This site asks a binder to cover a small hydrophobic patch while satisfying the polar groups around it: several acidic side chains, a lysine, and exposed backbone along a strand and at the ends of helices. The target is a MobA-like NTP transferase domain-containing protein from Eubacteriales.

Target sequence: MEKIVLILLAAGDSRRFNGNKLLHLFDGKPMYRYLVDEIGKLPETLFEKKIVVTQYQEIMDALGEEGYLVVENHESELGISHSIELGIRAAEAWGDCGFCFAVCDQPYLKGETVRTLVDGFLRSGKGIGCLSCQGELGNPAVFSNRYREELLALEGDVGGRRIIRRHPDDLFLCEVEDGRELVDVDVKKG

Starting minibinder, 66 residues: MKFLKKFGLSEKQLKRFEKIAKNYLKDFKKAKNPKKLLKVLGKSLSPPMREVFKEIFEENGYTLSQ

In silico complex, binder last:
């Protein structure tokens, strides 16, 4: 079975909101901690390696202590495609692996759902997997290594959704009963 | 570590950096492409963290190469 590297995309452009949205408190806890804590409950063998791509020193230090490989993105203005590239290039240290991309602004996402997605993807024989709830697709998204070059060819603020749309015949859908798990939260509400 | 004091690190910060460096040493021992790992770390580590990593790496018998 293909080995999977987790790539946390945590280098979001904060210029729109004058601050680091992932470090802002949501119900008394920094936004990025919700998913990271859920992933920390998972078996050590689920991911060959965990990588975080970020520009924020607090996230780098905390996740480095927790055993993540930290990849600094100094050029977050280049868009999400640059963070994807940095993550994939770092993953090369572990050989030919699939990639599970996740974002840190989904505070309701459960670790069990991430495990079910990855396990189901690996059994499916498909090259892409993502969450689905009542027809809505969401992160995380898992890609076989065979999509490596297509992922590296993304530009600007274009992410893996572009590739998902191009390959509906190679897509594994992990159905989720609670659609709140797919919701990304904007901490500047209110 | 007199070098690390020149960067103004507290004892708590130093212990944190040492833990991070030890985690990366484990990665280096297990990586399939350790030279690629060192390249990533060279781009991502701050100057004080790079010095802590260098010390831990050498204490464990590895020679730094670029």

All structures here are computed, and each verdict on binding is a prediction from a modeled interface rather than a measurement. Every step is compared with the parent sequence, the best design up to that point.

## Step 1: positions 30 and 36

In p.Lys30Glu/p.Lys36His, two binder lysines change. Lys30, on helix 2, has no lasting target contact; Lys36, on helix 3, forms a salt bridge with target Glu92. The pair is predicted to destabilize the complex strongly. His36 gives up the bridge, hydrogen-bonds to the backbone of target Arg89 and lies against Glu92 and Ala93, while Glu30 stays unengaged. These contacts do not readily explain so large a loss.

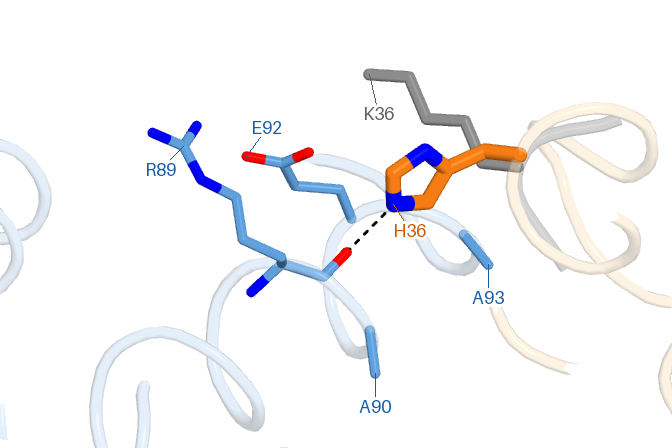
The p.Lys36His site, with the old side chain gray, the new one orange, and target Arg89, Glu92 and Ala93 blue. These views use one predicted model apiece and draw its polar contacts as dashes; the description keeps to bonds found in a majority of the models.

## Step 2: positions 17 and 36

With p.Phe17Tyr/p.Lys36His, the same bridging lysine changes alongside helix 2's Phe17, which grazes target Asp61. This is computed to be favorable, and both mutations carry forward. His36 repeats its contacts, and Tyr17 brushes target Gln57 and Asp61. A hydroxyl may suit that polar edge, though neither mutation is tested alone.

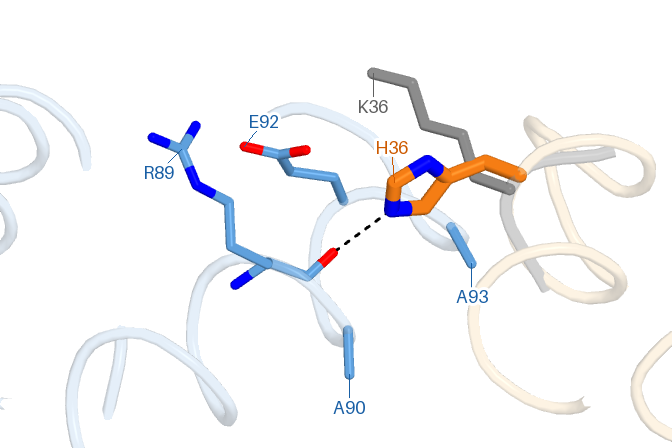
The p.Lys36His site beside target Arg89, Ala90, Glu92 and Ala93.

## Step 3: positions 31 and 44

Next, p.Ala31Gly/p.Ser44Asn alters a loop alanine resting on target Ala93 and a helix 3 serine skimming the target strand from Val70 to Glu72. The result is computed to be very unfavorable. No reliable binding arrangement emerges; glycine may loosen the loop, or asparagine may crowd the strand.

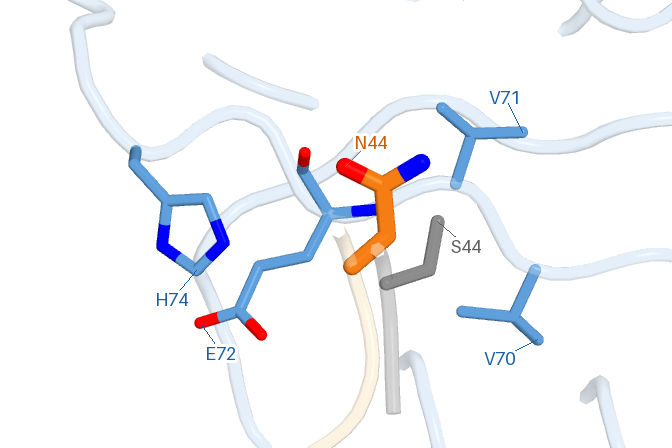
The p.Ser44Asn mutation laid onto the earlier pose, near target Val70, Val71 and Glu72.

## Step 4: positions 31 and 32

Both mutations in p.Ala31Glu/p.Lys32Arg fall in that loop. Ala31 touches target Ala93, while Lys32 pairs its backbone with Ala93 and leans on target Trp94. They are predicted to destabilize the complex greatly. The binder's placement becomes uncertain, perhaps because a carboxylate fits poorly against this nonpolar helix end.

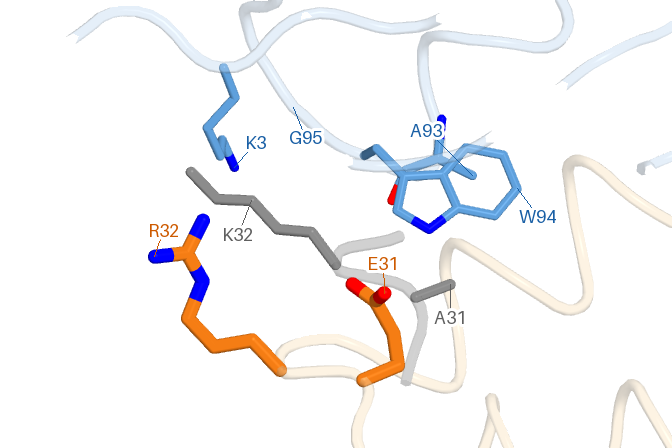
The p.Ala31Glu/p.Lys32Arg sites with target Lys3, Ala93 and Trp94.

## Step 5: positions 27 and 33

Before p.Asp27Glu/p.Asn33Val, helix 2's Asp27 forms a salt bridge with target Lys49 and touches Trp94, and loop residue Asn33 hydrogen-bonds to the target backbone at Glu92 and Ala93. The change is computed to be highly unfavorable, with no trustworthy pose. The longer acid could misalign the bridge, or branched valine could distort the loop.

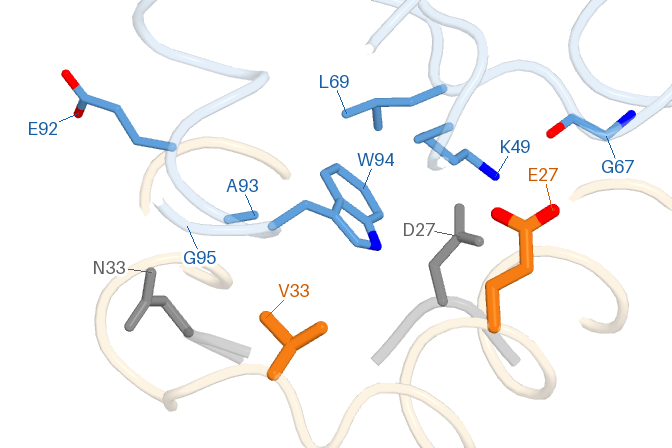
The p.Asp27Glu/p.Asn33Val variant laid onto the earlier pose, near target Lys49, Glu92, Ala93 and Trp94.

## Step 6: positions 16 and 32

Two positive charges are replaced in p.Arg16Ala/p.Lys32Gln. Arg16, on helix 2, lies across target Asp61 and ion-pairs with Glu65; Lys32 contacts target Ala93 and Trp94. This is predicted to destabilize the complex severely. The binder finds no convincing position, plausibly because alanine cannot complement the acidic target helix, although the glutamine may contribute.

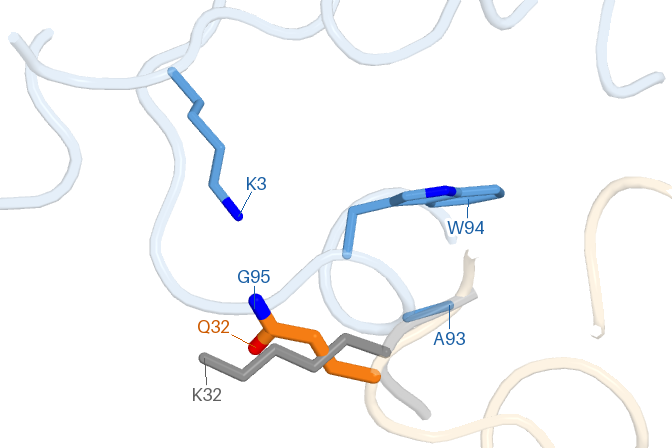
The p.Lys32Gln site with target Lys3, Ala93 and Trp94.

## Step 7: positions 24 and 37

The p.Tyr24Phe/p.Leu37Trp pair changes residues on helices 2 and 3 that both cover target Leu69; Tyr24 also hydrogen-bonds to the backbone of target Val70. It is computed to be strongly unfavorable, and the docking is unresolved. Phenylalanine lacks the bonding hydroxyl, and tryptophan may overfill the leucine's space.

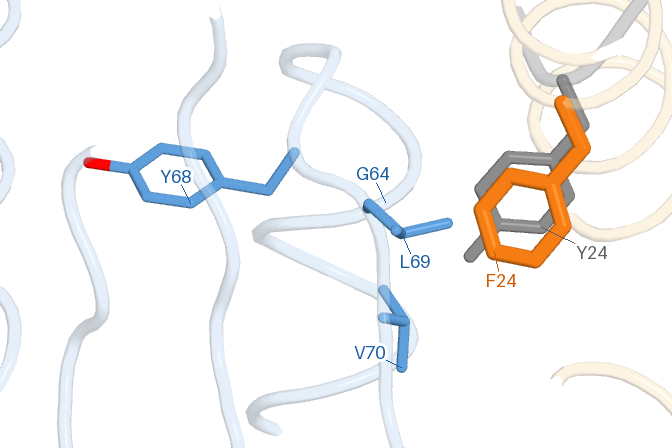
The p.Tyr24Phe site with target Leu69 and Val70.

## Step 8: positions 37 and 41

On helix 3, p.Leu37Val/p.Leu41Tyr replaces one leucine that sits against target Leu69 and another that just reaches it. The mutations are predicted to destabilize the complex markedly. Tyr41 now covers Leu69, but Val37 only grazes target Ala93. Binder Ala31 loses Ala93, and Asn33 loses its bond to target Glu92, suggesting that the repacking unseats the loop.

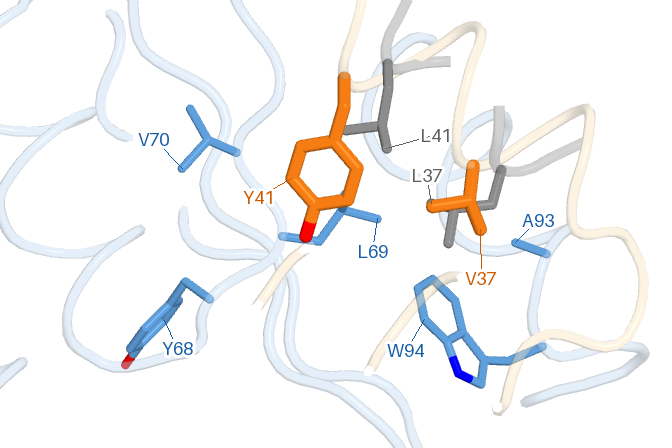
The p.Leu37Val/p.Leu41Tyr sites with target Leu69, Ala93 and Trp94.

## Step 9: positions 17 and 44

In p.Tyr17Phe/p.Ser44Leu, both old residues make glancing contacts, Tyr17 with target Gln57 and Asp61, and Ser44 with the target strand. The outcome is computed to be very unfavorable, without a dependable pose. Since the starting design docks with Phe17, leucine's bulk beside the strand is the likelier cause.

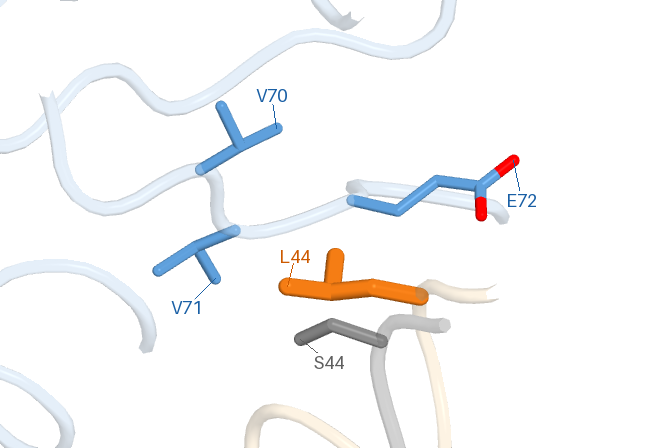
The p.Ser44Leu site with target Val70, Val71 and Glu72.

## Step 10: positions 33 and 49

With p.Asn33Lys/p.Met49His, the loop asparagine bonded to target Glu92 and Ala93 changes along with a helix 4 methionine that has no regular partner. The pair is predicted to stabilize the complex and enters the parent sequence. Lys33 keeps the Ala93 backbone pairing but loses the Glu92 bond. His49 rests on target Met60 and hydrogen-bonds to Asp61, which binder Tyr17 now bonds too. Binder Ala31 and Leu37 gain target Trp94, while Tyr24 releases the strand and Val40 eases off target Ala90. The added bonds to Asp61 may outweigh those losses.

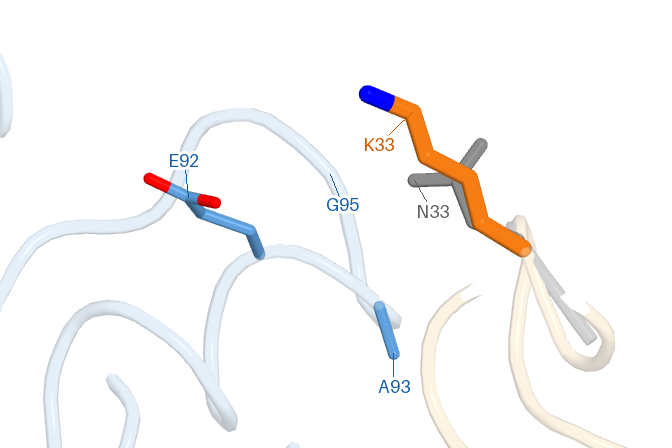
The p.Asn33Lys site with target Glu92, Ala93 and Gly95.

## Step 11: positions 16 and 44

Ahead of p.Arg16His/p.Ser44Ala, Arg16 ion-pairs with target Glu65, and the Ser44 backbone bonds to target His74. The combination is computed to be highly unfavorable. His16 hydrogen-bonds to Glu65, Ala44 merely skims the strand, and Tyr17 loses its bond to target Asp61. A mostly neutral histidine probably replaces arginine poorly, even though binder Lys19 picks up a bridge to Glu65.

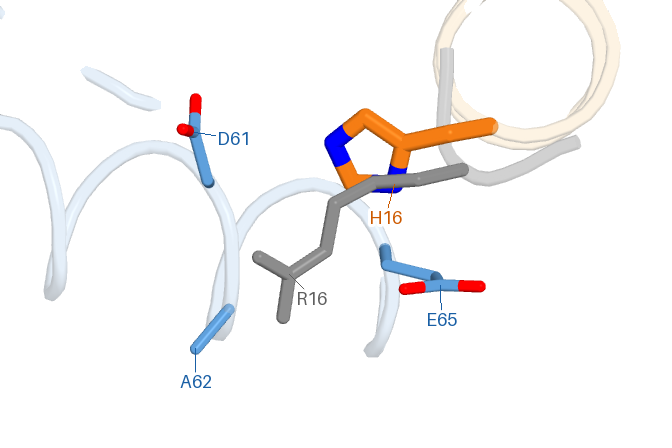
The p.Arg16His site with target Asp61, Ala62 and Glu65.

## Step 12: positions 31 and 37

Both residues replaced in p.Ala31Asn/p.Leu37Glu nestle against target Ala93 and Trp94. The mutations are predicted to destabilize the complex greatly. No credible pose remains, which would fit the cost of burying polar groups on a hydrophobic patch.

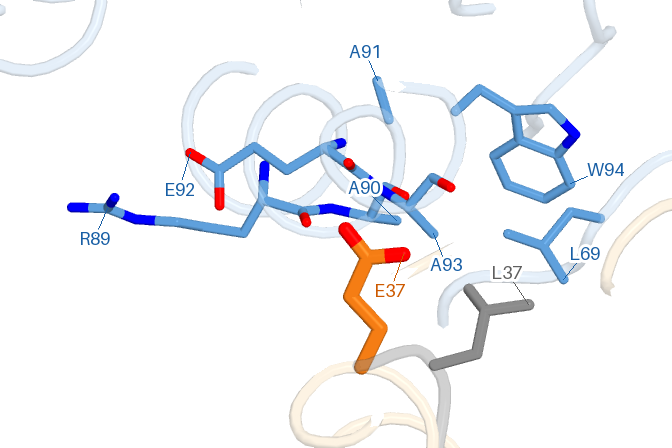
The p.Leu37Glu mutation laid onto the earlier pose, near target Leu69, Ala93 and Trp94.

## Step 13: positions 33 and 49

In p.Lys33Asn/p.His49Gln, the lysine paired with target Ala93 reverts, and the histidine on target Met60 and Asp61 becomes an amide. This is computed to be about neutral, so the parent sequence stays. Asn33 keeps the backbone pairing and Gln49 still bonds to Asp61; Tyr17 loses its own Asp61 bond as Tyr24 regains the strand. A hydrogen-bond donor at binder position 49 may therefore matter more than lysine at 33.

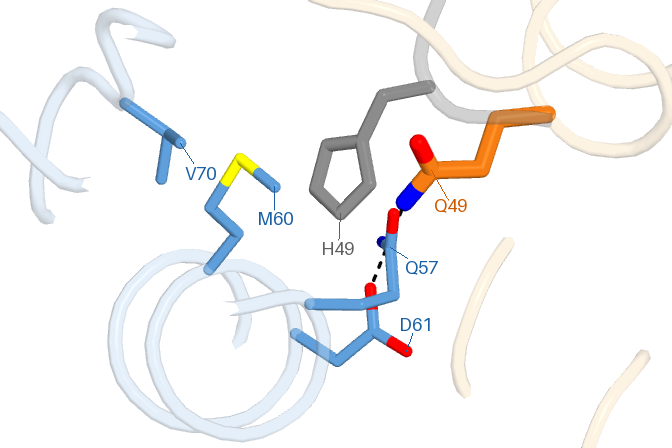
The p.His49Gln site with target Gln57, Met60 and Asp61.

## Step 14: positions 32 and 36

The p.Lys32Arg/p.His36Asn pair replaces the lysine on target Trp94 and the histidine bonded to the backbone of target Arg89. It is predicted to destabilize the complex strongly. Arg32 keeps the old contacts but approaches target Lys3, while Asn36 still touches target Glu92 and Ala93 without the Arg89 bond. Binder Ala31 and Leu37 slip off Trp94. Charge repulsion, the missing bond or both could be responsible.

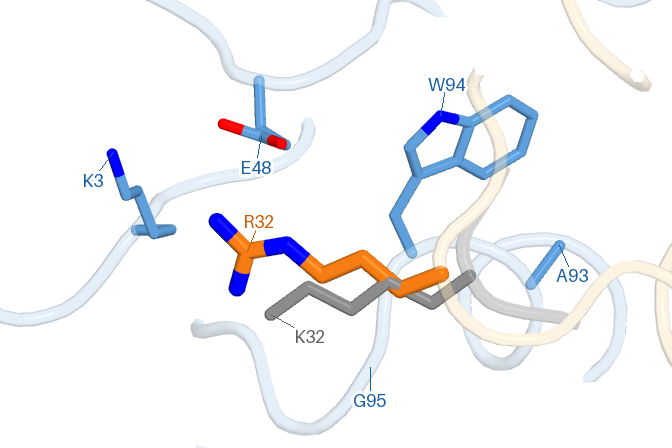
The p.Lys32Arg site with target Lys3, Ala93 and Trp94.

## Step 15: positions 40 and 49

Before p.Val40His/p.His49Glu, helix 3's Val40 lightly touches target Arg89 and Ala90, and His49 bonds to target Asp61. The change is computed to be very unfavorable. His40 reaches target Val71 and bonds to the Val70 backbone, but Glu49 brings a negative charge beside Asp61, and binder Tyr17 and His36 lose hydrogen bonds. Because glutamine is tolerated at 49, repulsion is a likely contributor.

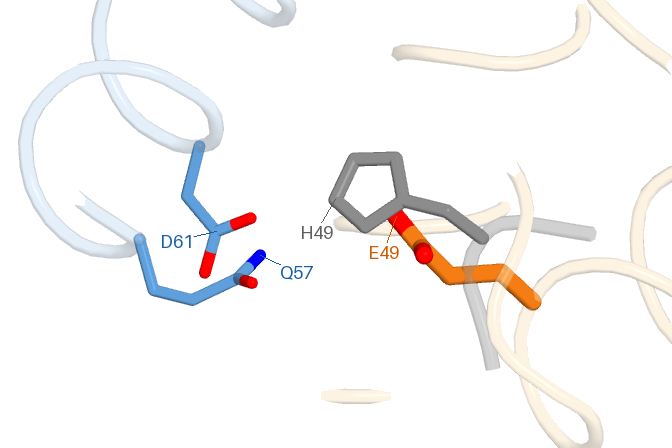
The p.His49Glu site near target Gln57 and Asp61, with the old binder laid onto the new pose.

## Step 16: positions 4 and 30

In p.Leu4Ala/p.Lys30Glu, helix 1's Leu4 has no persistent target contact, and Lys30 only brushes target Trp94. The pair is predicted to stabilize the complex and is kept. Neither new residue adds a contact, but binder Tyr24, Val40 and Ser44 engage target Leu69, Ala90 and the Glu72 backbone, respectively, while Leu41 leaves target Val71. The effect seems indirect, and comparison with step 1 suggests that Glu30 must be judged in context.

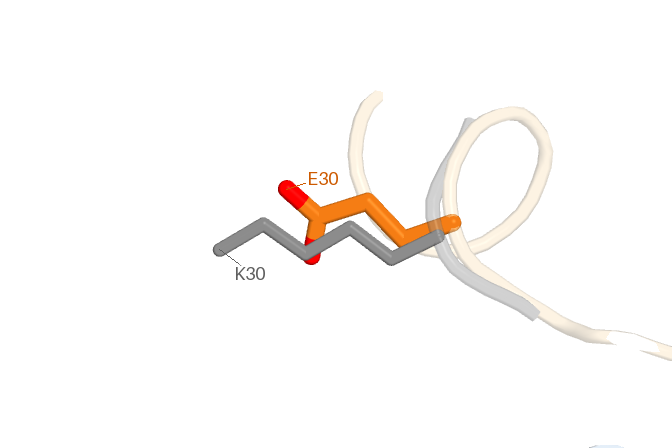
The p.Lys30Glu site, with no target residue near enough to draw.

## Step 17: positions 44 and 45

At the end of helix 3, p.Ser44Gly/p.Leu45Ala changes the serine bonded to the backbone of target Glu72 and the loop leucine grazing that residue. This is computed to be strongly unfavorable. Both replacements scarcely reach Glu72, and binder Ser46 loses a hydrogen bond to it. Glycine may fray the helix end that positions these bonds.

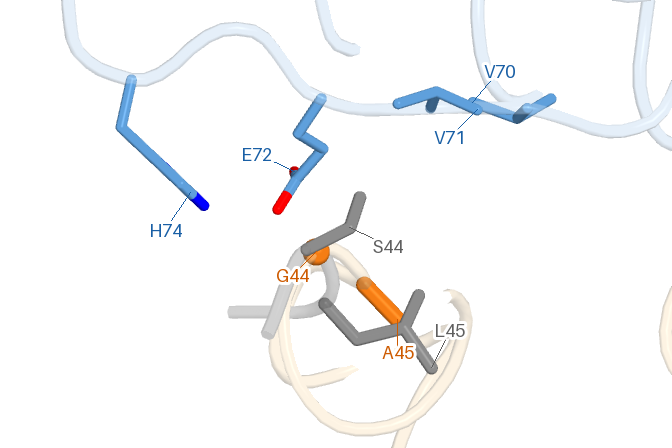
The p.Ser44Gly/p.Leu45Ala sites with target Val71, Glu72 and His74.

## What this target wants

The best design comes from step 16 and carries p.Leu4Ala/p.Phe17Tyr/p.Lys30Glu/p.Asn33Lys/p.Lys36His/p.Met49His. It is computed to be far more favorable than the start, with a confidently modeled interface.

Final sequence: MKFAKKFGLSEKQLKRYEKIAKNYLKDFKEAKKPKHLLKVLGKSLSPPHREVFKEIFEENGYTLSQ

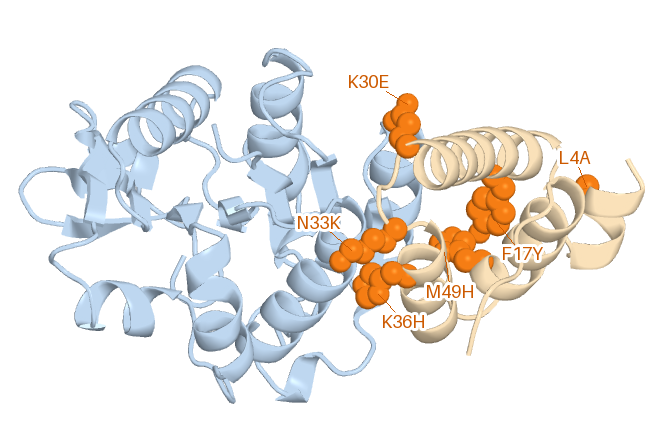
The final complex, with the target pale blue, the binder pale orange, and side chains that differ from the start as orange spheres.

The predictions favor positive charge and hydrogen-bond donors facing the target's acidic helix: binder Arg16 for Glu65, and Gln13 plus histidine or glutamine at 49 for Asp61. They favor nonpolar surfaces in the middle, with binder Ile20 over target Gly64, and Tyr24, Ala31, Leu37 and Val40 covering target Leu69, Ala90, Ala93 and Trp94. At the rim, binder Asp27 pairs with target Lys49. Exposed target backbone is met by binder Asn23, His36, a small polar Ser44 and the main chain of residues 32 and 33, while Ser46 bonds to target Glu72 and His74.

Because the mutations come in pairs, the cautions are inferences. The predictions disfavor an acid at binder position 49, arginine at 32, loss of Arg16, and departures in size or polarity from Ala31, Leu37 and Ser44.